# Minibinder design against a Knr4/Smi1-like domain-containing protein

The target is a Knr4/Smi1-like domain-containing protein from Pseudomonadota.

Target sequence: MQKLTNPEIDAIESDLGFQLPGLYRKLLIEIGHGECDGFEIYHPREISGLYEHHFDNPADLFRSYFPFGCNNRMQEICLIDPSREVAASIWHETHPDDYPDERWLPYEQWMLEHDSKLPRAEI

Starting binder sequence: LKELTQEEIIKEVEEKLKELKKESGDKKKVKKKLRKFFKEEYRGYLDSKGIEESNELINKVKEILKNN

All structures and binding effects described here come from computation, not from experiment.

Step 1. The binder receives p.Leu46Val/p.Asp47Gln/p.Lys49Arg, at residues touching the target's Met74, Lys117 and Arg73 backbone, respectively. The set is predicted to be helpful and becomes the template, the design on which further substitutions are made. Those contacts persist, and Gln47 adds hydrogen bonds to the target's Asn71 and Ser116 and rests against Met74. Its longer, neutral side chain may explain the gain, though no substitution is tested alone.

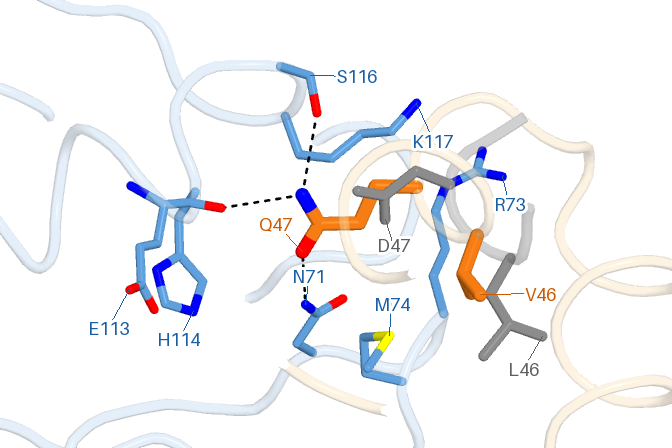
p.Asp47Gln and p.Leu46Val near the target's Asn71, Met74 and Lys117, with old side chains gray, new ones orange and target residues blue. Only one of the repeated predictions is pictured each time, with dashes for its possible hydrogen bonds; only those that persist from model to model count as bonds in the text.

Step 2. In p.Ile51Val/p.Lys62Arg, the isoleucine being replaced lies against the target's Arg73, and the lysine bonds to Gln75 and Glu93 beside Trp91. The pair is predicted to be harmful. Both new residues keep these partners, but binder Lys39 leaves Trp91. The contacts change too little to offer a clear cause.

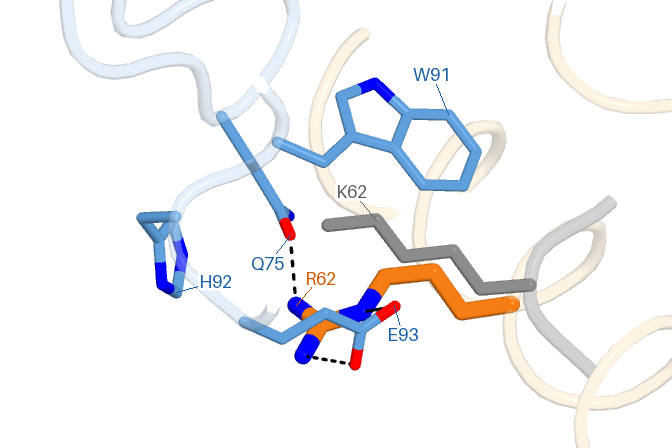
p.Lys62Arg with the target's Gln75, Trp91 and Glu93.

Step 3. With p.Lys39Asn/p.Gln47His/p.Lys62Tyr, the binder exchanges Lys39, paired with the target's Glu76 and Glu102; Gln47, bonded to Asn71 and Ser116; and Lys62, paired with Glu93. This is predicted to be very harmful, and no reliable complex emerges. Removing positive charges that face acidic residues is a likely cause.

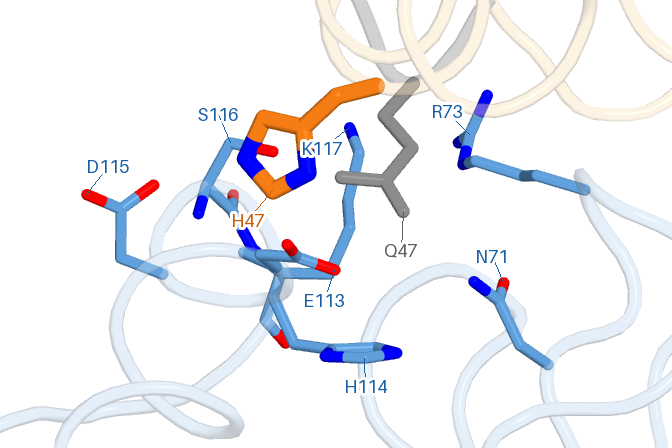
p.Gln47His laid onto the template's pose, near the target's Asn71, Ser116 and Lys117.

Step 4. The substitutions p.Glu40Arg/p.Arg49Thr/p.Lys62Arg alter a glutamate grazing the target's Arg103, an arginine whose backbone bonds to Arg73, and the lysine paired with Glu93. Together they are predicted to be harmful. Arg40 finds no lasting partner, Thr49 keeps the backbone bond, and Arg62 holds the target's Gln75 and Glu93 but slips off Trp91. That lost packing may contribute.

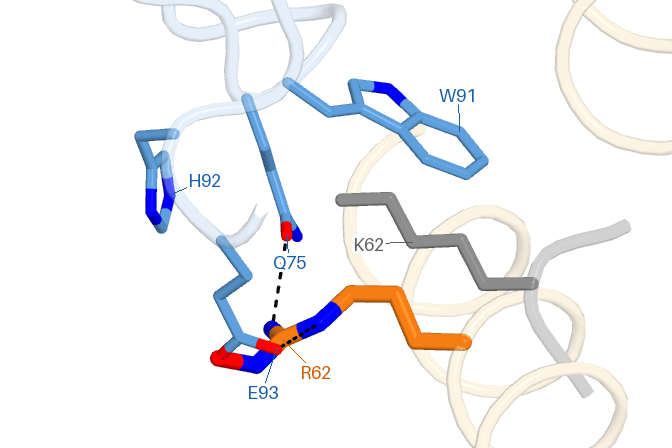
p.Lys62Arg beside the target's Gln75, Trp91 and Glu93.

Step 5. Before p.Arg43Leu/p.Arg49Ala/p.Ile51Val, binder Arg43 lies on the target's Met74 and forms a salt bridge with Glu76, while Arg49 and Ile51 meet Arg73. The change is predicted to be severely harmful, leaving the binder's placement uncertain. Leucine could cover a methionine but cannot pair with a glutamate, which may be part of the reason.

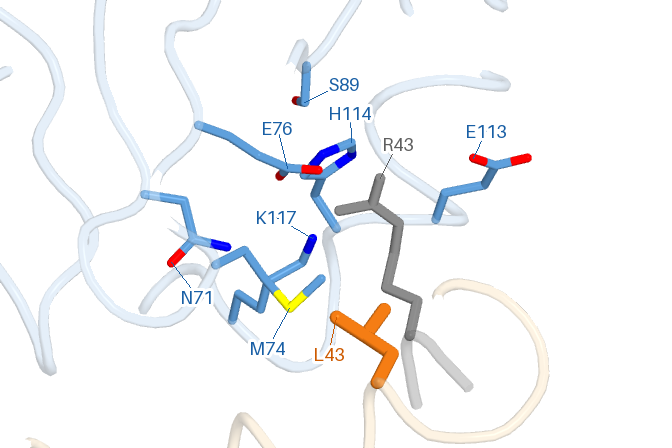
p.Arg43Leu near the target's Met74 and Glu76.

Step 6. The pair p.Lys32Arg/p.Asn55Glu replaces a lysine bridging the target's Asp98 and Asp101 and an asparagine hydrogen-bonded to Gln75. It is predicted to be very harmful, with no dependable binding mode. Arginine preserves the charge, whereas glutamate brings a negative one toward a largely acidic site, so position 55 is the more natural suspect, though unproven.

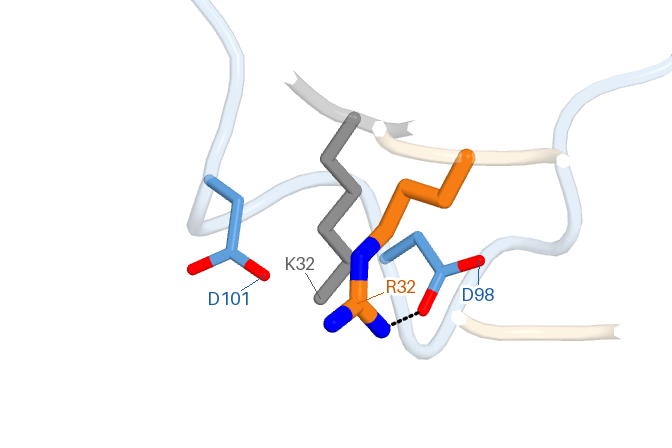
p.Lys32Arg with the target's Asp98 and Asp101.

Step 7. In p.Glu40Arg/p.Asn55Gln, the outgoing residues are the glutamate skimming the target's Arg103 and the asparagine bonded to Gln75. The combination is predicted to be helpful and becomes the template. Gln55 bonds to the target's Asn72 backbone, and binder Lys36, Arg43 and Val46 gain contacts with Asp101, His114 and Arg73, respectively. Arg40 has no stable partner, so the benefit may come from glutamine's reach, a more positive binder, or both.

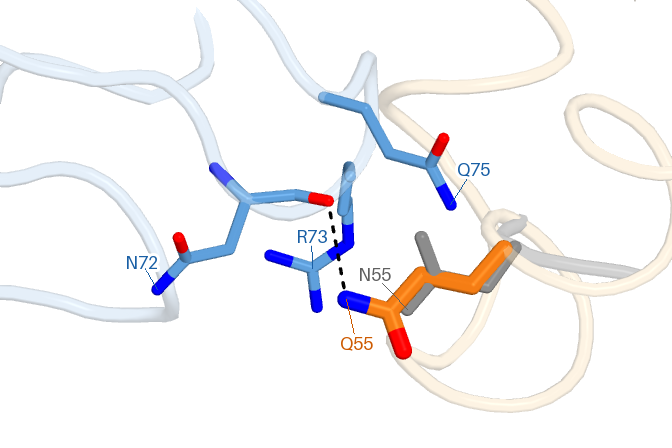
p.Asn55Gln with the target's Asn72, Arg73 and Gln75.

Step 8. The substitutions p.Ser54Lys/p.Lys62Asn affect a serine against the target's Arg73 and the lysine touching Gln75, Trp91 and Glu93. They are predicted to be strongly harmful, and the binder has no trustworthy position. Lys54 would probably crowd and repel Arg73, while Asn62 cannot supply a salt bridge.

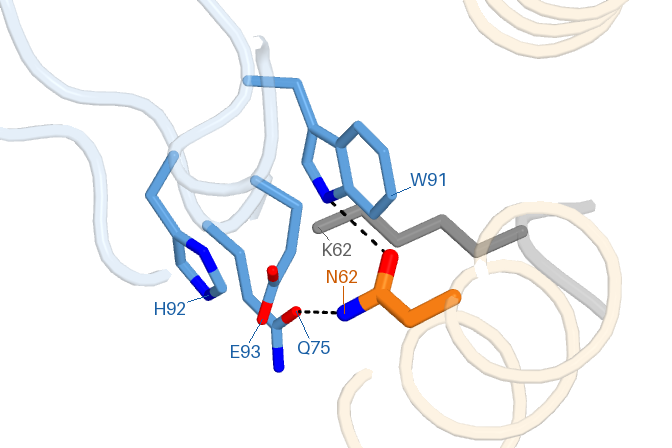
p.Lys62Asn near the target's Gln75, Trp91 and Glu93.

Step 9. Both residues replaced in p.Ile51Val/p.Ser54Thr rest on the target's Arg73. The result is predicted to be harmful. Val51 also touches the target's Asn72 and Thr54 bonds to the Arg73 backbone, but binder Arg43 and Ile58 come away from Met74. New hydrogen bonds apparently do not make up for the lost nonpolar packing.

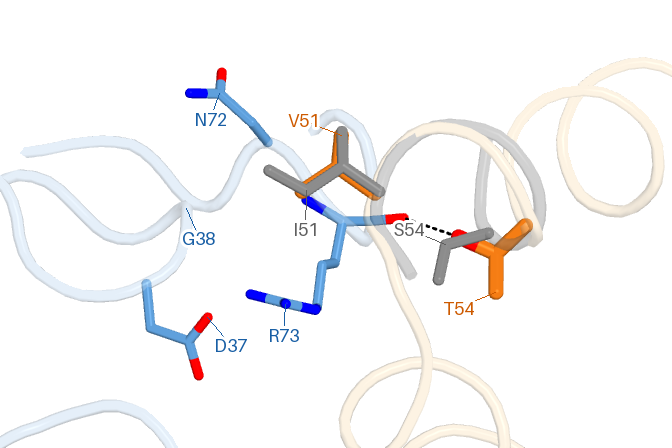
p.Ile51Val and p.Ser54Thr beside the target's Asn72 and Arg73.

Step 10. With p.Arg43Gln/p.Ser48Gln, the binder exchanges an arginine contacting the target's Met74, Glu76 and His114 and a serine just brushing Lys117. This is predicted to be very harmful. Gln43 only grazes the target's Glu113, Gln48 holds nothing consistently, and binder Lys39 loses Trp91 and Glu102. As in step 5, removing Arg43 is a plausible cause.

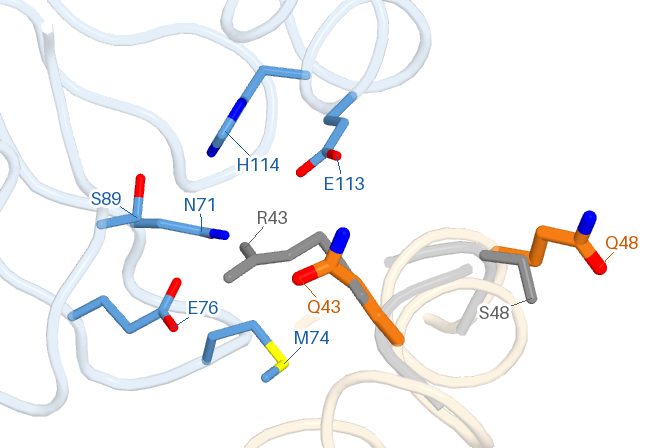
p.Arg43Gln and p.Ser48Gln, with the target's Met74, Glu76 and Glu113.

Step 11. The set p.Lys32Glu/p.Ile58Arg/p.Leu65Glu changes the lysine paired with the target's Asp101, an isoleucine on Met74, Gln75 and Trp91, and a leucine on Trp91. It is predicted to be severely harmful, yielding no reliable complex. Glu32 would face a like charge, and the other substitutions put charges on a nonpolar patch, so any of them could be responsible.

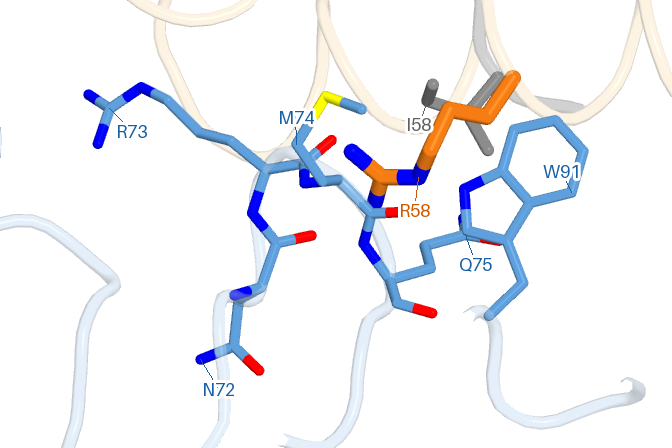
p.Ile58Arg laid onto the template's pose, near the target's Met74, Gln75 and Trp91.

Step 12. In p.Lys32Arg/p.Phe38Gln/p.Ile58Leu, the original lysine pairs with the target's Asp101, while the phenylalanine and isoleucine both cover Trp91. The effect is predicted to be very harmful, and the binding mode is unresolved. Losing an aromatic neighbor of Trp91 is a reasonable explanation, although Arg32 also appears in the unfavorable step 6.

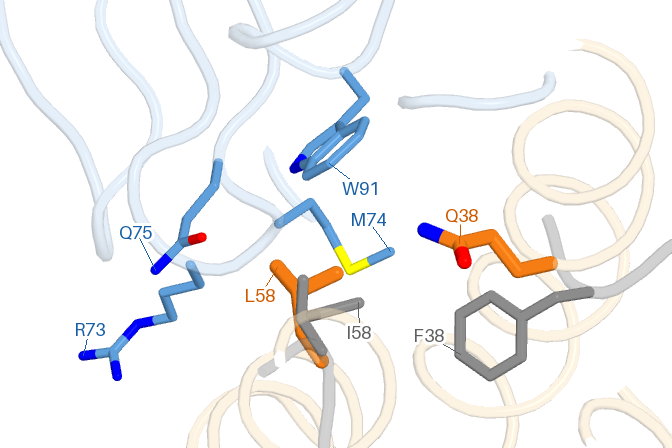
p.Ile58Leu and p.Phe38Gln with the target's Met74 and Trp91.

Step 13. Before p.Lys28His/p.Arg35Tyr, binder Lys28 pairs with the target's Asp98, and Arg35 pairs with Glu102 while lying on Trp91. These substitutions are predicted to be strongly harmful. His28 hydrogen-bonds to Asp98, and Tyr35 to Glu76 while still touching Trp91, but binder Phe38 and Lys39 lose that tryptophan. Hydrogen bonds seem a poor exchange for salt bridges here, and the tyrosine may displace its neighbors.

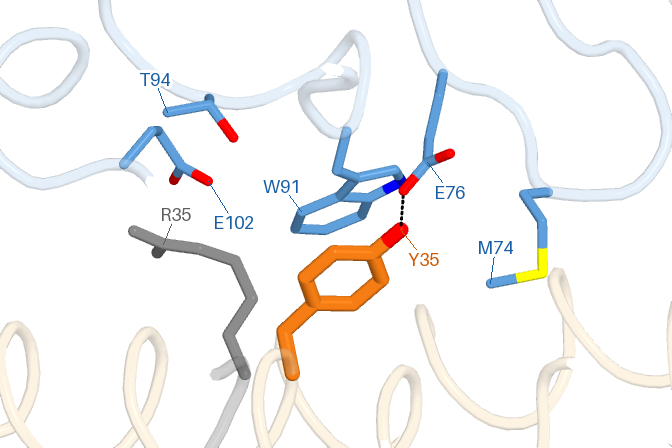
p.Arg35Tyr among the target's Glu76, Trp91 and Glu102.

Step 14. The substitutions p.Lys36Arg/p.Gln47Asp/p.Ile58Val involve a lysine bonded to the target's Asp101 backbone, a glutamine on Asn71 and Lys117, and the isoleucine on Met74, Gln75 and Trp91. They are predicted to be harmless but bring no gain, so the template stays. Most contacts survive: Asp47 adds the target's Ser116, Val58 drops Gln75, and binder Lys32 loses its salt bridge. Unless effects cancel, the gain in step 1 may not depend on Gln47.

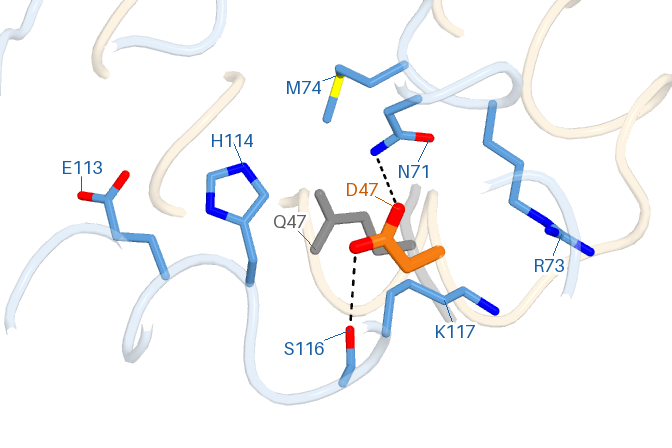
p.Gln47Asp near the target's Asn71, Ser116 and Lys117.

Step 15. All the residues replaced in p.Ile58Val/p.Asn59Ser/p.Lys62Arg touch the target's Gln75, with Ile58 also on Met74 and Trp91, and Lys62 on Trp91 and Glu93. The set is predicted to be helpful and becomes the template. These partners remain, binder Gln47 gains the target's Glu113 backbone and Ile51 gains Gly38, though Lys39 loses Glu102. Arg62 accompanies losses in steps 2 and 4, so perhaps it needs the smaller neighbors it has here.

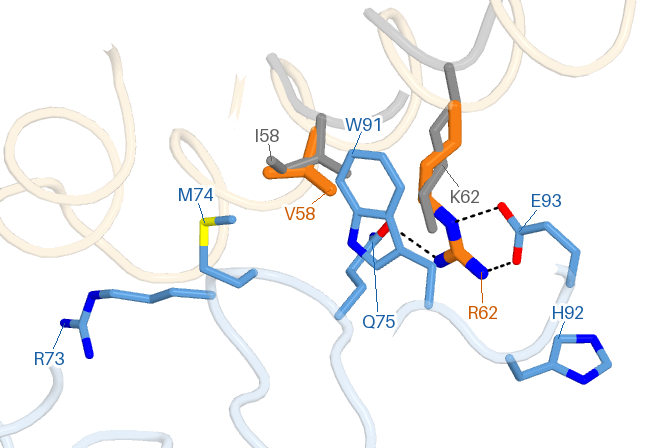
p.Lys62Arg and p.Ile58Val with the target's Met74, Gln75, Trp91 and Glu93.

Step 16. With p.Lys32Tyr/p.Phe38Met/p.Arg43Met, the binder exchanges residues that engage the target's Asp101, Trp91 and Glu76, respectively. This is predicted to be very harmful, with no dependable placement. Neither tyrosine nor methionine can form the former salt bridges, and Trp91 would lose an aromatic partner, all of which may contribute.

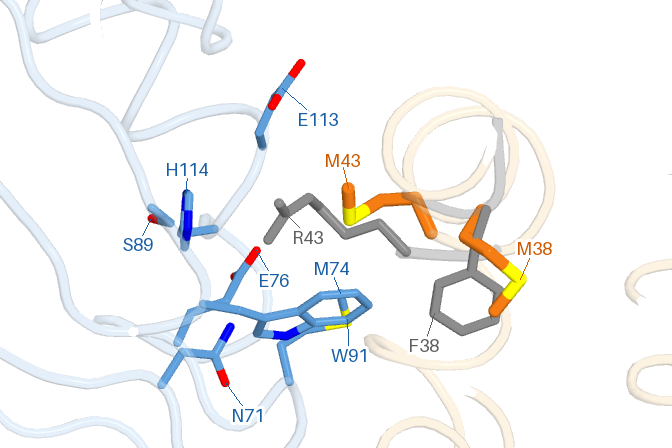
p.Arg43Met and p.Phe38Met laid onto the template's pose, near the target's Met74, Glu76 and Trp91.

Step 17. In p.Arg43Ser/p.Val46Tyr/p.Ser54Trp, the arginine pairs with the target's Glu76, the valine sits on Arg73 and Met74, and the serine on Arg73. The combination is predicted to be severely harmful, and no reliable complex forms in the model. Besides the missing salt bridge, large rings probably fit poorly where small side chains meet this loop.

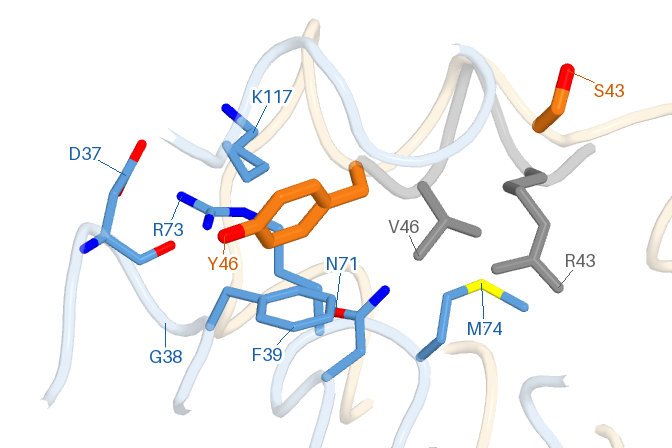
p.Arg43Ser and p.Val46Tyr laid onto the template's pose, beside the target's Arg73 and Met74.

Step 18. The set p.Ile51Glu/p.Val58Ile/p.Arg62Lys replaces the isoleucine on the target's Gly38 and Arg73 and reverts two residues touching Gln75 and Trp91. It is predicted to be strongly harmful. Ile58 and Lys62 keep their partners, but Glu51 scarcely reaches Arg73, binder Val46 loses it, and Ser59 loses Gln75. Since the reverted residues served in earlier templates, Glu51 is the likeliest cause: position 51 seems to need nonpolar bulk more than an opposite charge.

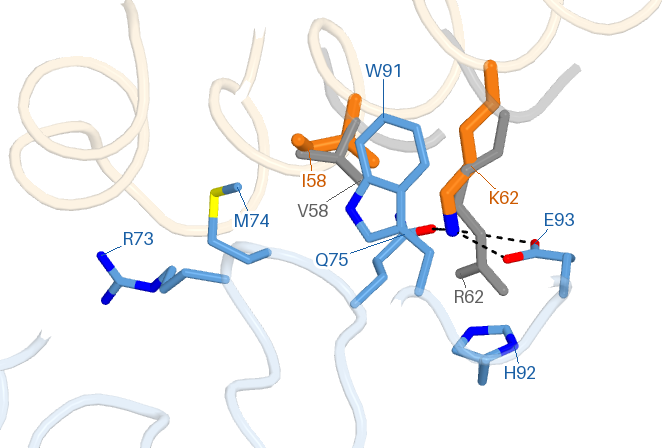
p.Arg62Lys and p.Val58Ile with the target's Met74, Gln75, Trp91 and Glu93.

The best design is the template from step 15, which also carries the substitutions of steps 1 and 7. It is predicted to be far better than the starting binder, and its interface is modelled with confidence.

Final binder sequence: LKELTQEEIIKEVEEKLKELKKESGDKKKVKKKLRKFFKREYRGYVQSRGIEESQELVSKVREILKNN

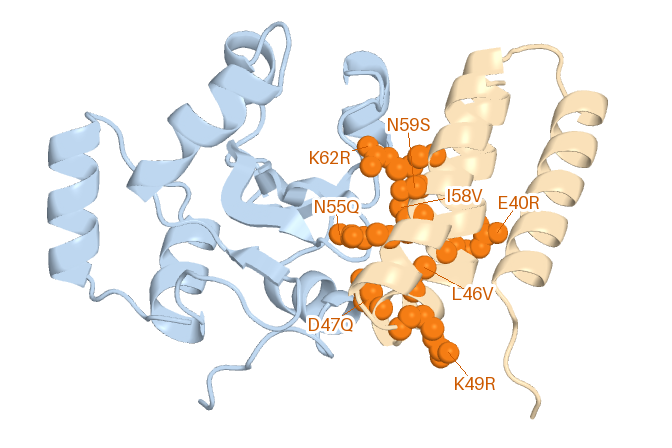
The final complex, with the target pale blue, the binder pale orange and side chains that differ from the start shown as orange spheres.

The predictions favor a binder that covers the target's Trp91 and Met74 with nonpolar side chains and meets the surrounding acids with positive charges. On the binder, Phe38, Val58 and Leu65 cover Trp91, while Val46 and Val58 cover Met74. Lys32 pairs with the target's Asp101, Arg35 with Glu102, Lys39 and Arg43 with Glu76, and Arg62 with Glu93. Their long side chains can also pack, as Arg35, Lys39 and Arg62 do on Trp91.

Around the target's Arg73, the models favor compact residues at binder positions 46 and 54, isoleucine at 51, and a backbone hydrogen bond from 49. Polar side chains suit binder positions 47, 55 and 59, which bond to the target's Asn71, Asn72 and Gln75, respectively.

The predictions disfavor neutralizing the basic residues, especially Arg43, putting charges at binder positions 51, 58 or 65, replacing Phe38, and adding bulk beside the target's Arg73. Every step changes several residues at once, so these preferences for individual positions remain inferences.